The target is a MalT-like TPR region domain-containing protein from Hungatella hathewayi: MSLSNRLIQQYQNSMTTNHSVFREVLKMTEECLTLAEHEFEKKGAVYMSLGNLYVTVEDWKKALEYFKLAKKQFTISNSRYLESAEMAIGIYENY

The starting binder is a 113-residue nanobody: DVQLQASGGGSVQAGGSLRLSCVASQNILNFLFMGWYRQVPGSQRERVALIGPGRTLYAGSVEGRFTISRDNAKNSIYLQMNNLKPEDSAVYYCRADRLPAYWGQGTQVTVSS

Co-folded model of the target and the binder:
Amino acid sequence: MSLSNRLIQQYQNSMTTNHSVFREVLKMTEECLTLAEHEFEKKGAVYMSLGNLYVTVEDWKKALEYFKLAKKQFTISNSRYLESAEMAIGIYENY
Amino acid sequence: DVQLQASGGGSVQAGGSLRLSCVASQNILNFLFMGWYRQVPGSQRERVALIGPGRTLYAGSVEGRFTISRDNAKNSIYLQMNNLKPEDSAVYYCRADRLPAYWGQGTQVTVSS
């Protein structure tokens, strides 16, 4: 999880669009989903990271899909992070 | 941990303007979104404005009067508040969200008739 966030940060800071770097970050973030399979709050956080990753490449539809998946996980876990998912959905739902 | 420093509050007469600033201790591109909230004593904090990549949202009560913006090079967001009204008086807080959400110290805005 924190490794995935650091890689997303590095990609954002590169100031370049590089499809191979994007794919590597995506692959590592998806591996975090596997590791978080049984922890709803952690899984929700990984979905938020995936949503943010797709925002960086302006794929608003995929970003929104992942924010909604995060909301579902945070709802199941009664997470205090539910508000964050709801705000992200609100920002991007009309794209 | 993330630290947020809000500033720019003050006292103005109705119809006046103020510009709030919030400086983050790390690259603001790492946040899902940032925003401004305000609170009057005894009330809940209310959302004023949000900014994310490619999108802004405003509370209906401030739309057309307030503008949120960001400067990535300075790790800052701003709230330009024009045509201020007494009901805009509150402590204004900045928020950054990357799970968890982080809050700045408030800055007081007072608008007199």

The site is mostly helical. The nanobody's CDR1 loop reaches target residues Gln9, Asn13, Met48 and the nonpolar patch of Met87, Ala88 and Ile91. CDR2 lies near the target's terminal Tyr95, while CDR3 meets its Tyr81, Glu83 and Ser84. Numbering is sequential along each chain, not by an antibody scheme.

Every structure and binding effect here comes from computation, not experiment. Mutations are always in the binder, and each mutant is compared with the parent sequence, the best design so far.

## Positions 33 and 52

What do p.Phe33Leu and p.Gly52Ser do to binding? Predicted binding becomes weaker. In CDR1, Phe33 covers the target's Met87, Ala88 and Ile91, while Gly52 in CDR2 only grazes its Tyr92. Leucine may fill that patch less well, but the mutant cannot be placed reliably and the two effects are inseparable. The parent stays.

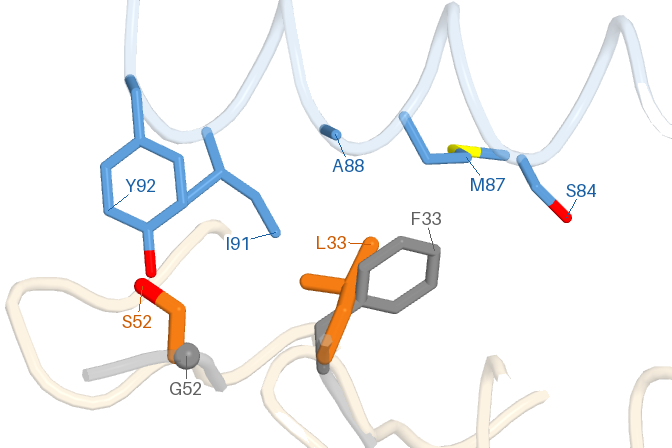
The mutant with p.Phe33Leu and p.Gly52Ser is overlaid on the parent's pose near Met87, Ala88, Ile91 and Tyr92, with old side chains gray, new ones orange and target residues blue. In every panel, a dashed line is a polar contact in that particular model; the discussion ignores those that don't recur across predictions.

## Position 54

Will the target be bound less tightly after p.Gly54Arg? No, much more tightly, by prediction. This CDR2 position keeps its backbone hydrogen bond to target Tyr95, and arginine's long side chain now also rests against that residue, a plausible source of the gain. Binder Leu32 picks up target Tyr92, and framework Tyr37 bonds to target Glu83, although binder Asn30 and Pro53 lose contacts. This mutant becomes the parent sequence.

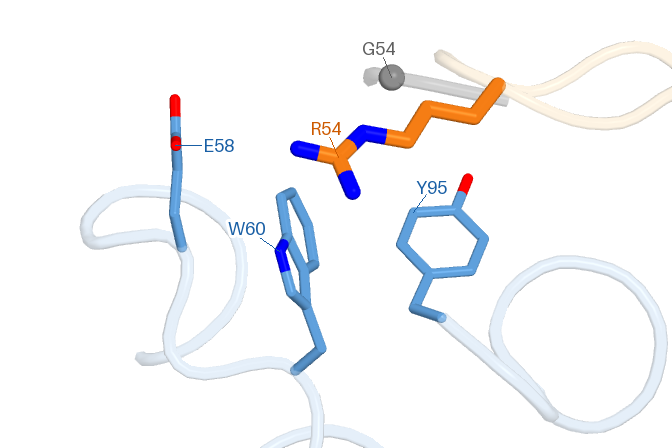
The p.Gly54Arg mutation is shown with target Glu58, Trp60 and Tyr95.

## Positions 33 and 57

What's the verdict on p.Phe33Thr with p.Leu57Glu? Unfavorable: predicted binding is far weaker, and both are dropped. Phe33 and CDR2's Leu57 both lie against target Ile91, with Leu57 also touching Gly90. A small polar residue and a charged one probably suit this greasy surface poorly, though no dependable structure emerges.

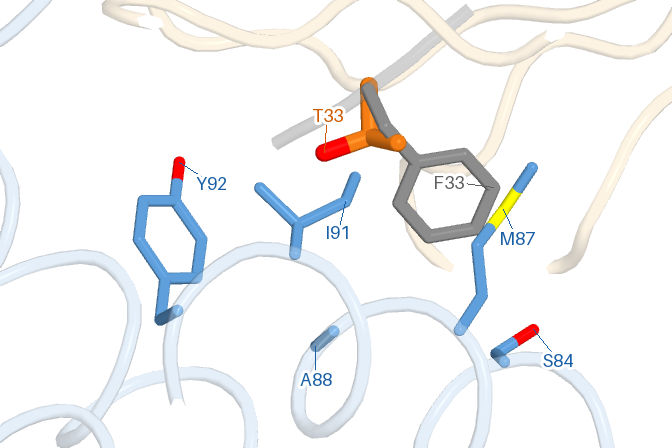
The p.Phe33Thr mutation is shown with target Met87, Ala88 and Ile91.

## Position 98

Does p.Arg98Val leave affinity intact? No, predicted affinity drops sharply, so arginine stays. This CDR3 residue only brushes the target's Gln9 and Asn52, and the mutant has no trustworthy pose. Such faint contacts do not explain the loss.

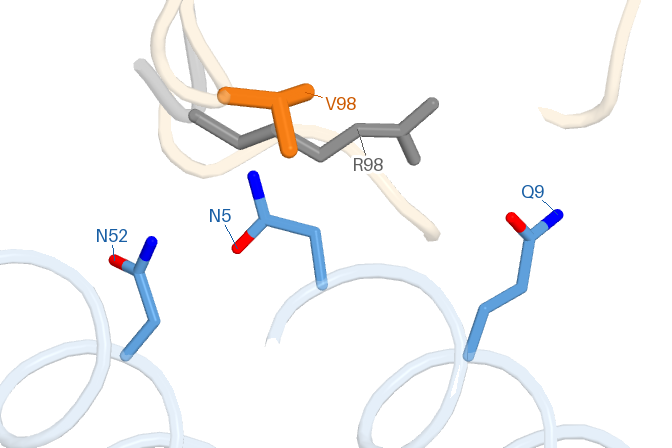
The p.Arg98Val mutation is shown with target Asn5, Gln9 and Asn52.

## Positions 33, 50 and 52

Is binding increased, decreased or unchanged by p.Phe33Leu, p.Leu50Phe and p.Gly52Ser? Greatly decreased, in the prediction. Phe33 and CDR2's Leu50 share the target's Met87, and Gly52 skims its Ile91 and Tyr95. Moving the ring from 33 to 50 may spoil the fit, but the uncertain pose leaves that untested. None is kept.

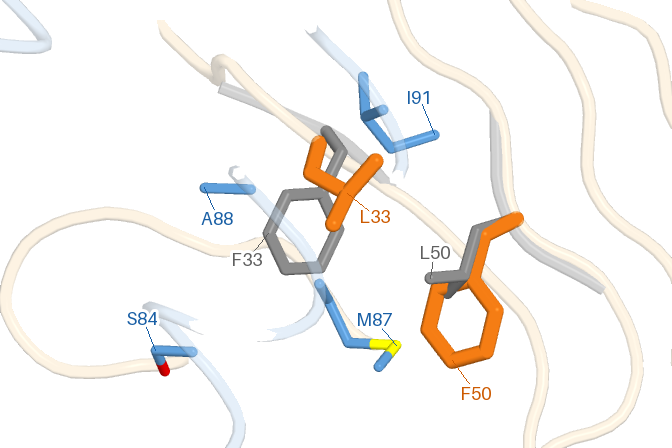
The mutant carrying p.Phe33Leu and p.Leu50Phe is overlaid on the parent's pose near Met87, Ala88 and Ile91.

## Positions 50 and 53

Which direction does binding move with p.Leu50Ile and p.Pro53Phe? Upward, by prediction. Ile50 keeps target Met87 and adds Ile91. Where Pro53 leaned on target Tyr92, Phe53 bonds to it through the backbone and touches Val55. Binder Arg54 also gains a salt bridge to target Glu58, while CDR1 loses hydrogen bonds to Gln9 and Asn13. Broader nonpolar coverage may help, though neither mutation can claim the credit alone. Both join the parent sequence.

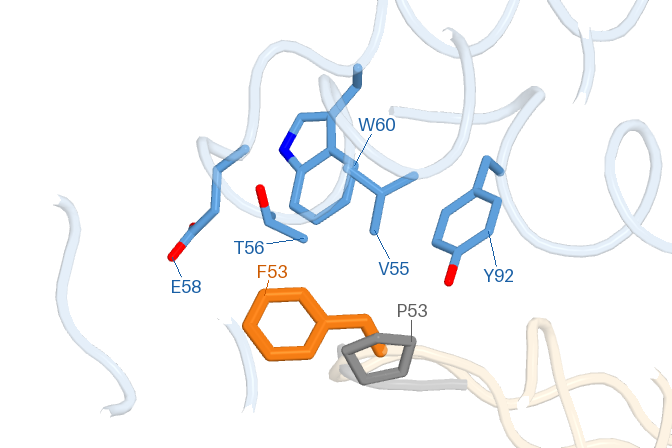
The p.Pro53Phe mutation is shown near target Val55, Trp60 and Tyr92, with the old binder overlaid on the new pose.

## Positions 29, 30 and 99

What consequence do p.Leu29Ile, p.Asn30Phe and p.Leu99Phe have? Predicted binding becomes much stronger, and all three are carried forward. In CDR1, Ile29 gives up target Gln12 and merely grazes Met15, while Phe30 trades a hydrogen bond to Gln9 for packing against Gln12 and Met15. In CDR3, Phe99 keeps leucine's contacts with target Ala45, Met48 and Tyr81, adds Phe74 and Ser84, and bonds to Asn5 through its backbone.

The rings plausibly bury more surface. However, the pose also shifts, bringing binder Leu32 onto target Val55 and Phe67 and breaking the Arg54 salt bridge, so the gain belongs to the set.

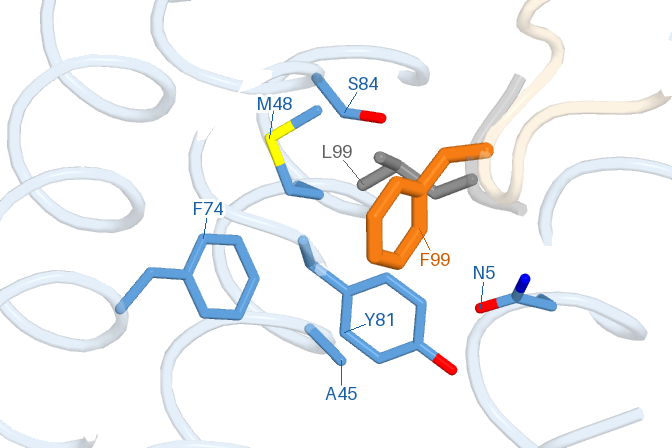
The p.Leu99Phe mutation is shown near target Met48, Phe74 and Tyr81, with the old binder overlaid on the new pose.

## Positions 33 and 99

Will the target be held less tightly after p.Phe33Ile and p.Phe99Ile? Yes, far less tightly, according to the model. Isoleucine is still hydrophobic, but it may be too compact to replace the rings on the target's Met87 and Met48 patches. No reliable pose is available to check this, and both phenylalanines stay.

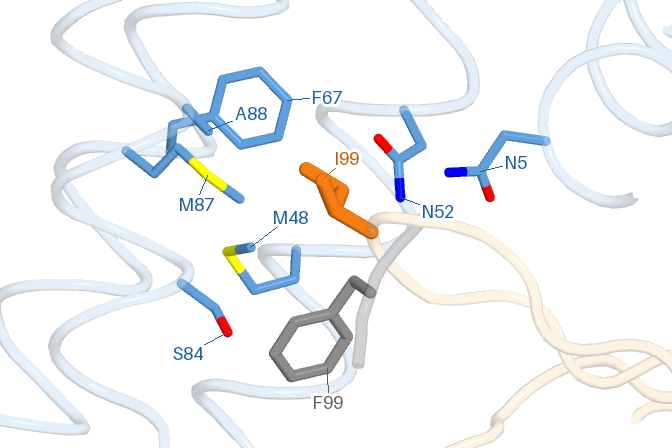
The p.Phe99Ile mutation is shown with target Asn5, Met48 and Ser84.

## Positions 54 and 99

What's the verdict on p.Arg54Gly with p.Phe99Leu? Unfavorable, with much weaker predicted binding. Gly54 has no lasting hold on target Tyr95. Leu99 retains target Met48, Phe74 and Tyr81 but loses Ala45, Ser84 and the bond to Asn5. Both ends of the interface seem to loosen, and the parent stands.

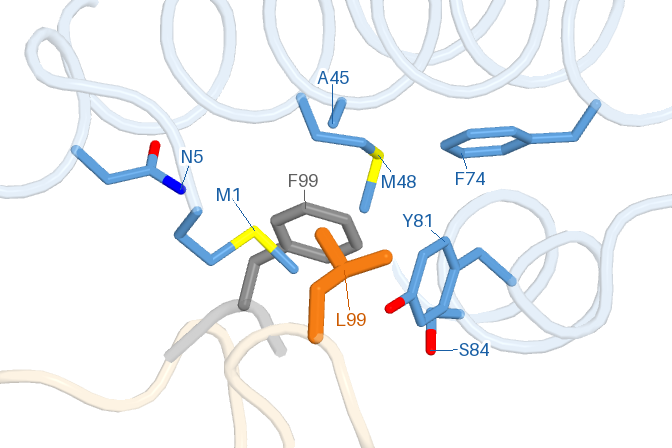
The p.Phe99Leu mutation is shown with target Ala45, Met48, Phe74 and Tyr81.

## Positions 29 and 95

Do p.Ile29Trp and p.Arg95Lys leave affinity intact? No, computed affinity falls steeply, and neither is kept. Trp29 exchanges one glancing contact, target Met15, for another, Glu58. In CDR3, Lys95 preserves the salt bridge to target Glu83 but loses the hydrogen bond to Ser84, perhaps because it lacks arginine's forked tip. CDR2 contacts also slip, and either mutation could be responsible.

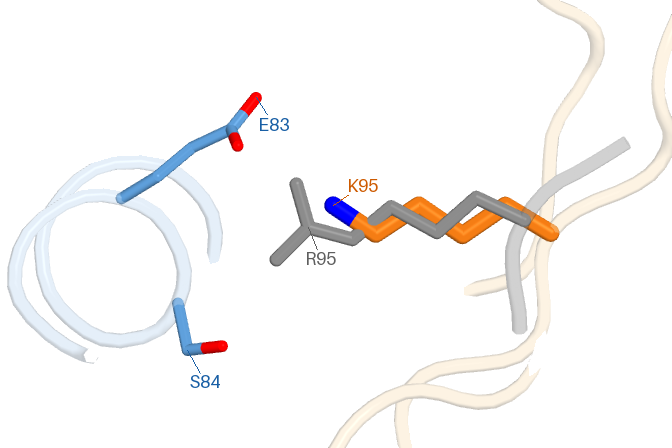
The p.Arg95Lys mutation is shown with target Glu83 and Ser84.

## Position 98 again

Does p.Arg98Tyr increase binding, decrease it or leave it unchanged? The prediction is a large decrease, so Arg98 stays. In this parent it hydrogen-bonds to target Gln12 and Asn13, touches Gln9 and bonds to Asn52 through its backbone. Tyrosine engages most of these but loses Asn13, and binder Leu32, Phe53 and Arg54 shed contacts too. A long, flexible hydrogen-bond donor may suit these amides better than a stiff ring or short valine.

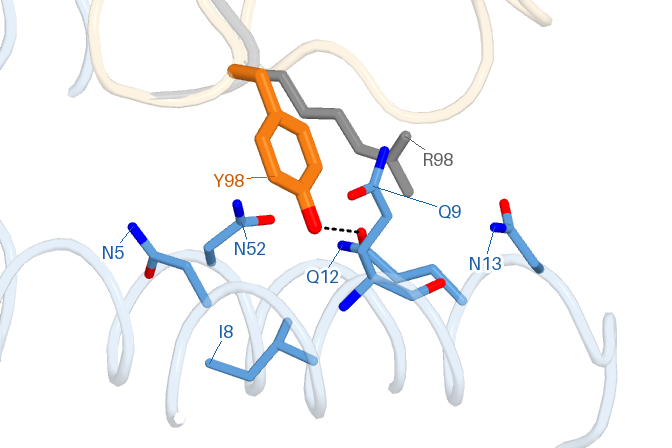
The p.Arg98Tyr mutation is shown with target Gln9, Gln12, Asn13 and Asn52.

## Position 53

Which way does binding move with p.Phe53Gly? Nowhere; the prediction stays about flat, and the parent is retained. Phe53 rests on target Tyr92 and makes a backbone bond to Tyr95, whereas glycine only skims them, and binder Phe33 loses contacts too. The ring seems dispensable here, though the contacts do not show why.

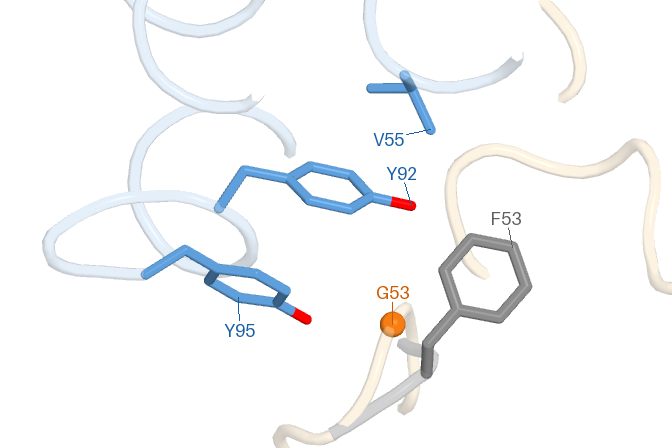
The p.Phe53Gly mutation is shown with target Val55, Tyr92 and Tyr95.

## Positions 30, 57 and 99

What follows from p.Phe30Asn, p.Leu57Glu and p.Phe99Leu? Predicted binding becomes far weaker. Asn30 leaves target Gln12 and Met15 for Gln9, Glu57 hardly reaches Gly90 and Ile91, and Leu99 loses Phe74, Ser84 and Asn5. The pose shifts, pulling binder Leu32 off target Val55 and Tyr92. Reduced nonpolar packing is a likely cause, and all three are discarded.

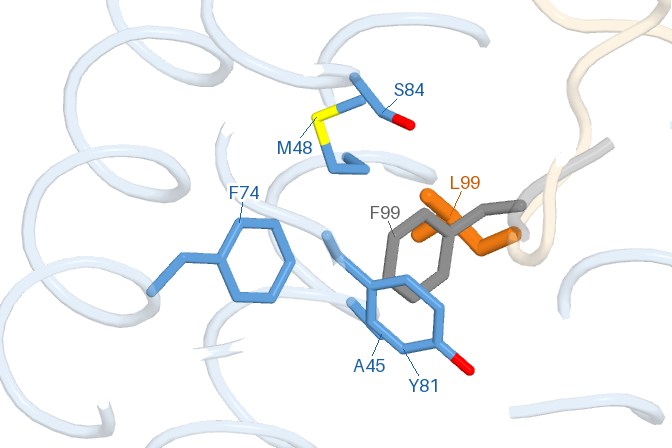
The p.Phe99Leu mutation is shown near target Met48, Phe74 and Tyr81, with the old binder overlaid on the new pose.

## Position 54 again

Will p.Arg54Gly alone loosen the grip on the target? Yes, predicted binding weakens, so arginine stays. Its packing and hydrogen bonds with target Tyr95 shrink to a light touch, and neighboring Arg55 loses its salt bridge to target Glu93. The drop is smaller than when p.Phe99Leu accompanied it, suggesting that Phe99 makes its own contribution.

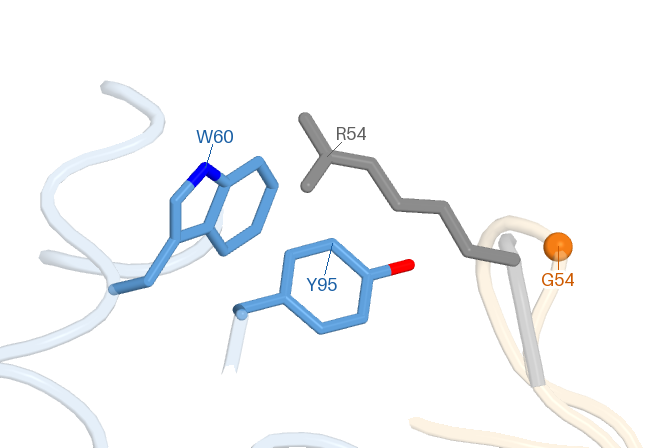
The p.Arg54Gly mutation is shown with target Trp60 and Tyr95.

## Positions 30 and 99

How do p.Phe30Val and p.Phe99Tyr fare? Unfavorably: modelled binding is much weaker, and the parent stands. Val30 touches target Gln9 instead of Gln12 and Met15. Tyr99 hydrogen-bonds to target Asn5 and Ser49 but loses Phe74 and Ser84, while binder Leu32 leaves Val55 and Tyr92. The new polar contacts apparently cannot offset the combined loss of packing.

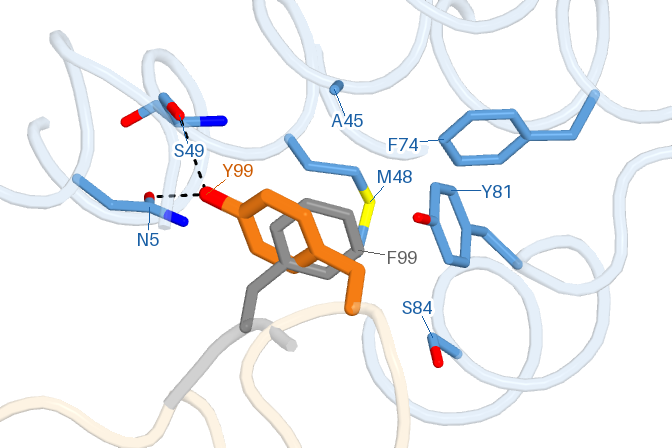
The p.Phe99Tyr mutation is shown with target Asn5, Met48, Ser49 and Phe74.

## Positions 54 and 55

Does affinity survive p.Arg54Tyr and p.Arg55Tyr intact? No, predicted affinity plunges, and both arginines stay. Arg54 holds target Tyr95, while Arg55 lies against Ile91, bonds to the Gly90 and Glu93 backbones and pairs with Glu93's charge. Tyrosine cannot form that salt bridge, a possible explanation, although the mutant's placement is uncertain.

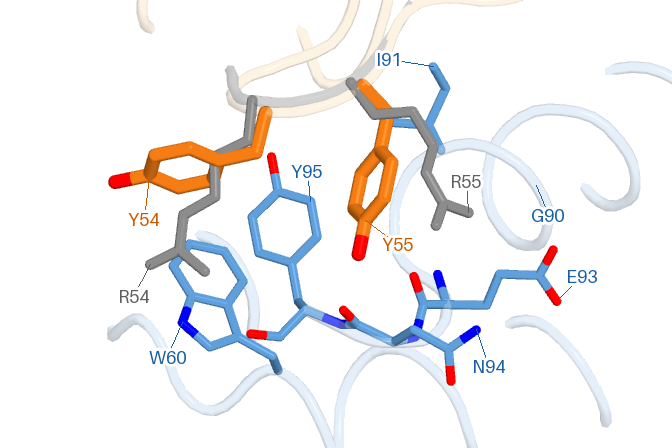
The mutant with p.Arg54Tyr and p.Arg55Tyr is overlaid on the parent's pose near Ile91, Glu93 and Tyr95.

## Another residue at 54

Is binding raised, lowered or unchanged by p.Arg54Phe? Lowered greatly, by prediction, and the mutation is dropped. Phenylalanine keeps no consistent contact with the target, including Tyr95. Taken with glycine's result, this suggests that the position needs arginine's reach and hydrogen bonding, which bulk alone cannot supply.

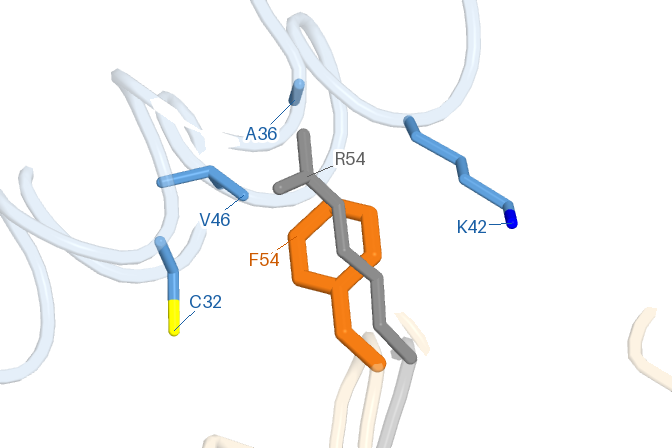
The p.Arg54Phe mutation is shown with target Cys32, Ala36, Lys42 and Val46, with the old binder overlaid on the new pose.

## Positions 32, 97 and 99

Which direction does binding move with p.Leu32Gln, p.Asp97Glu and p.Phe99Asn? Far downward, in the prediction, so none is kept. Polar amides replace Leu32, nestled against target Val55, Phe67 and Tyr92, and Phe99 on the Met48 patch. Glutamate lengthens the CDR3 side chain that bonds to target Ser84. Any of these could disturb the fit, and no credible pose distinguishes them.

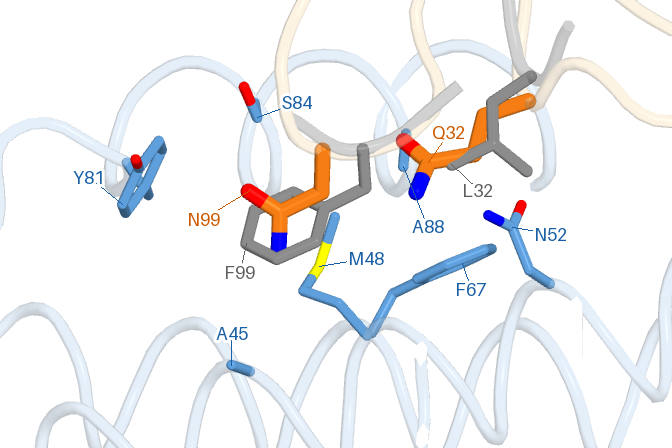
The p.Leu32Gln and p.Phe99Asn mutations are shown with target Met48, Asn52, Phe67 and Tyr81.

## What this target wants

The best design carries p.Leu29Ile, p.Asn30Phe, p.Leu50Ile, p.Pro53Phe, p.Gly54Arg and p.Leu99Phe. It has a confidently modelled interface and is predicted to bind far more strongly than the starting nanobody.

Its sequence is: DVQLQASGGGSVQAGGSLRLSCVASQNIIFFLFMGWYRQVPGSQRERVAIIGFRRTLYAGSVEGRFTISRDNAKNSIYLQMNNLKPEDSAVYYCRADRFPAYWGQGTQVTVSS

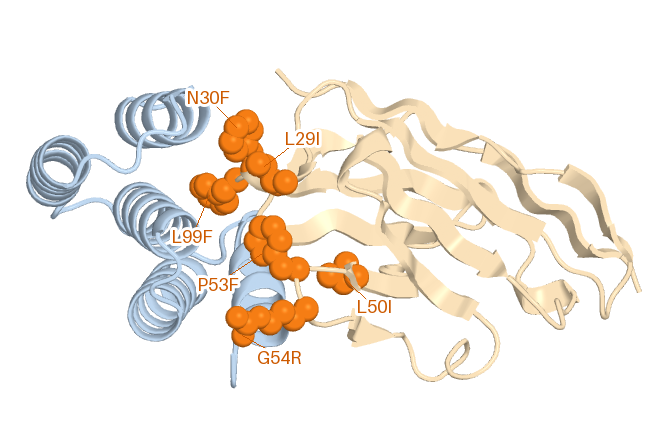
The final complex shows the target in pale blue and the binder in pale orange, with side chains that differ from the start as orange spheres.

The predictions favor a nonpolar core: binder Phe33 over target Met87, Ala88 and Ile91, Phe99 against Met48, Phe74 and Tyr81, and Phe30 beside Gln12 and Met15. Binder Leu32, Ile50 and Leu57 fill in around them. These preferences come from combined mutations, so individual contributions are uncertain.

Around that core, they favor arginines: Arg54 at target Tyr95 and Arg98 at Gln9, Gln12 and Asn13, both supported by single mutations. Less directly, they favor Arg55 at target Glu93 and Arg95 at Glu83 and Ser84, where binder Asp97 also bonds. Position 53 tolerates glycine. The predictions argue against shrinking the core's rings, making its side chains polar, or replacing Arg54, Arg55 or Arg98 with aromatic residues.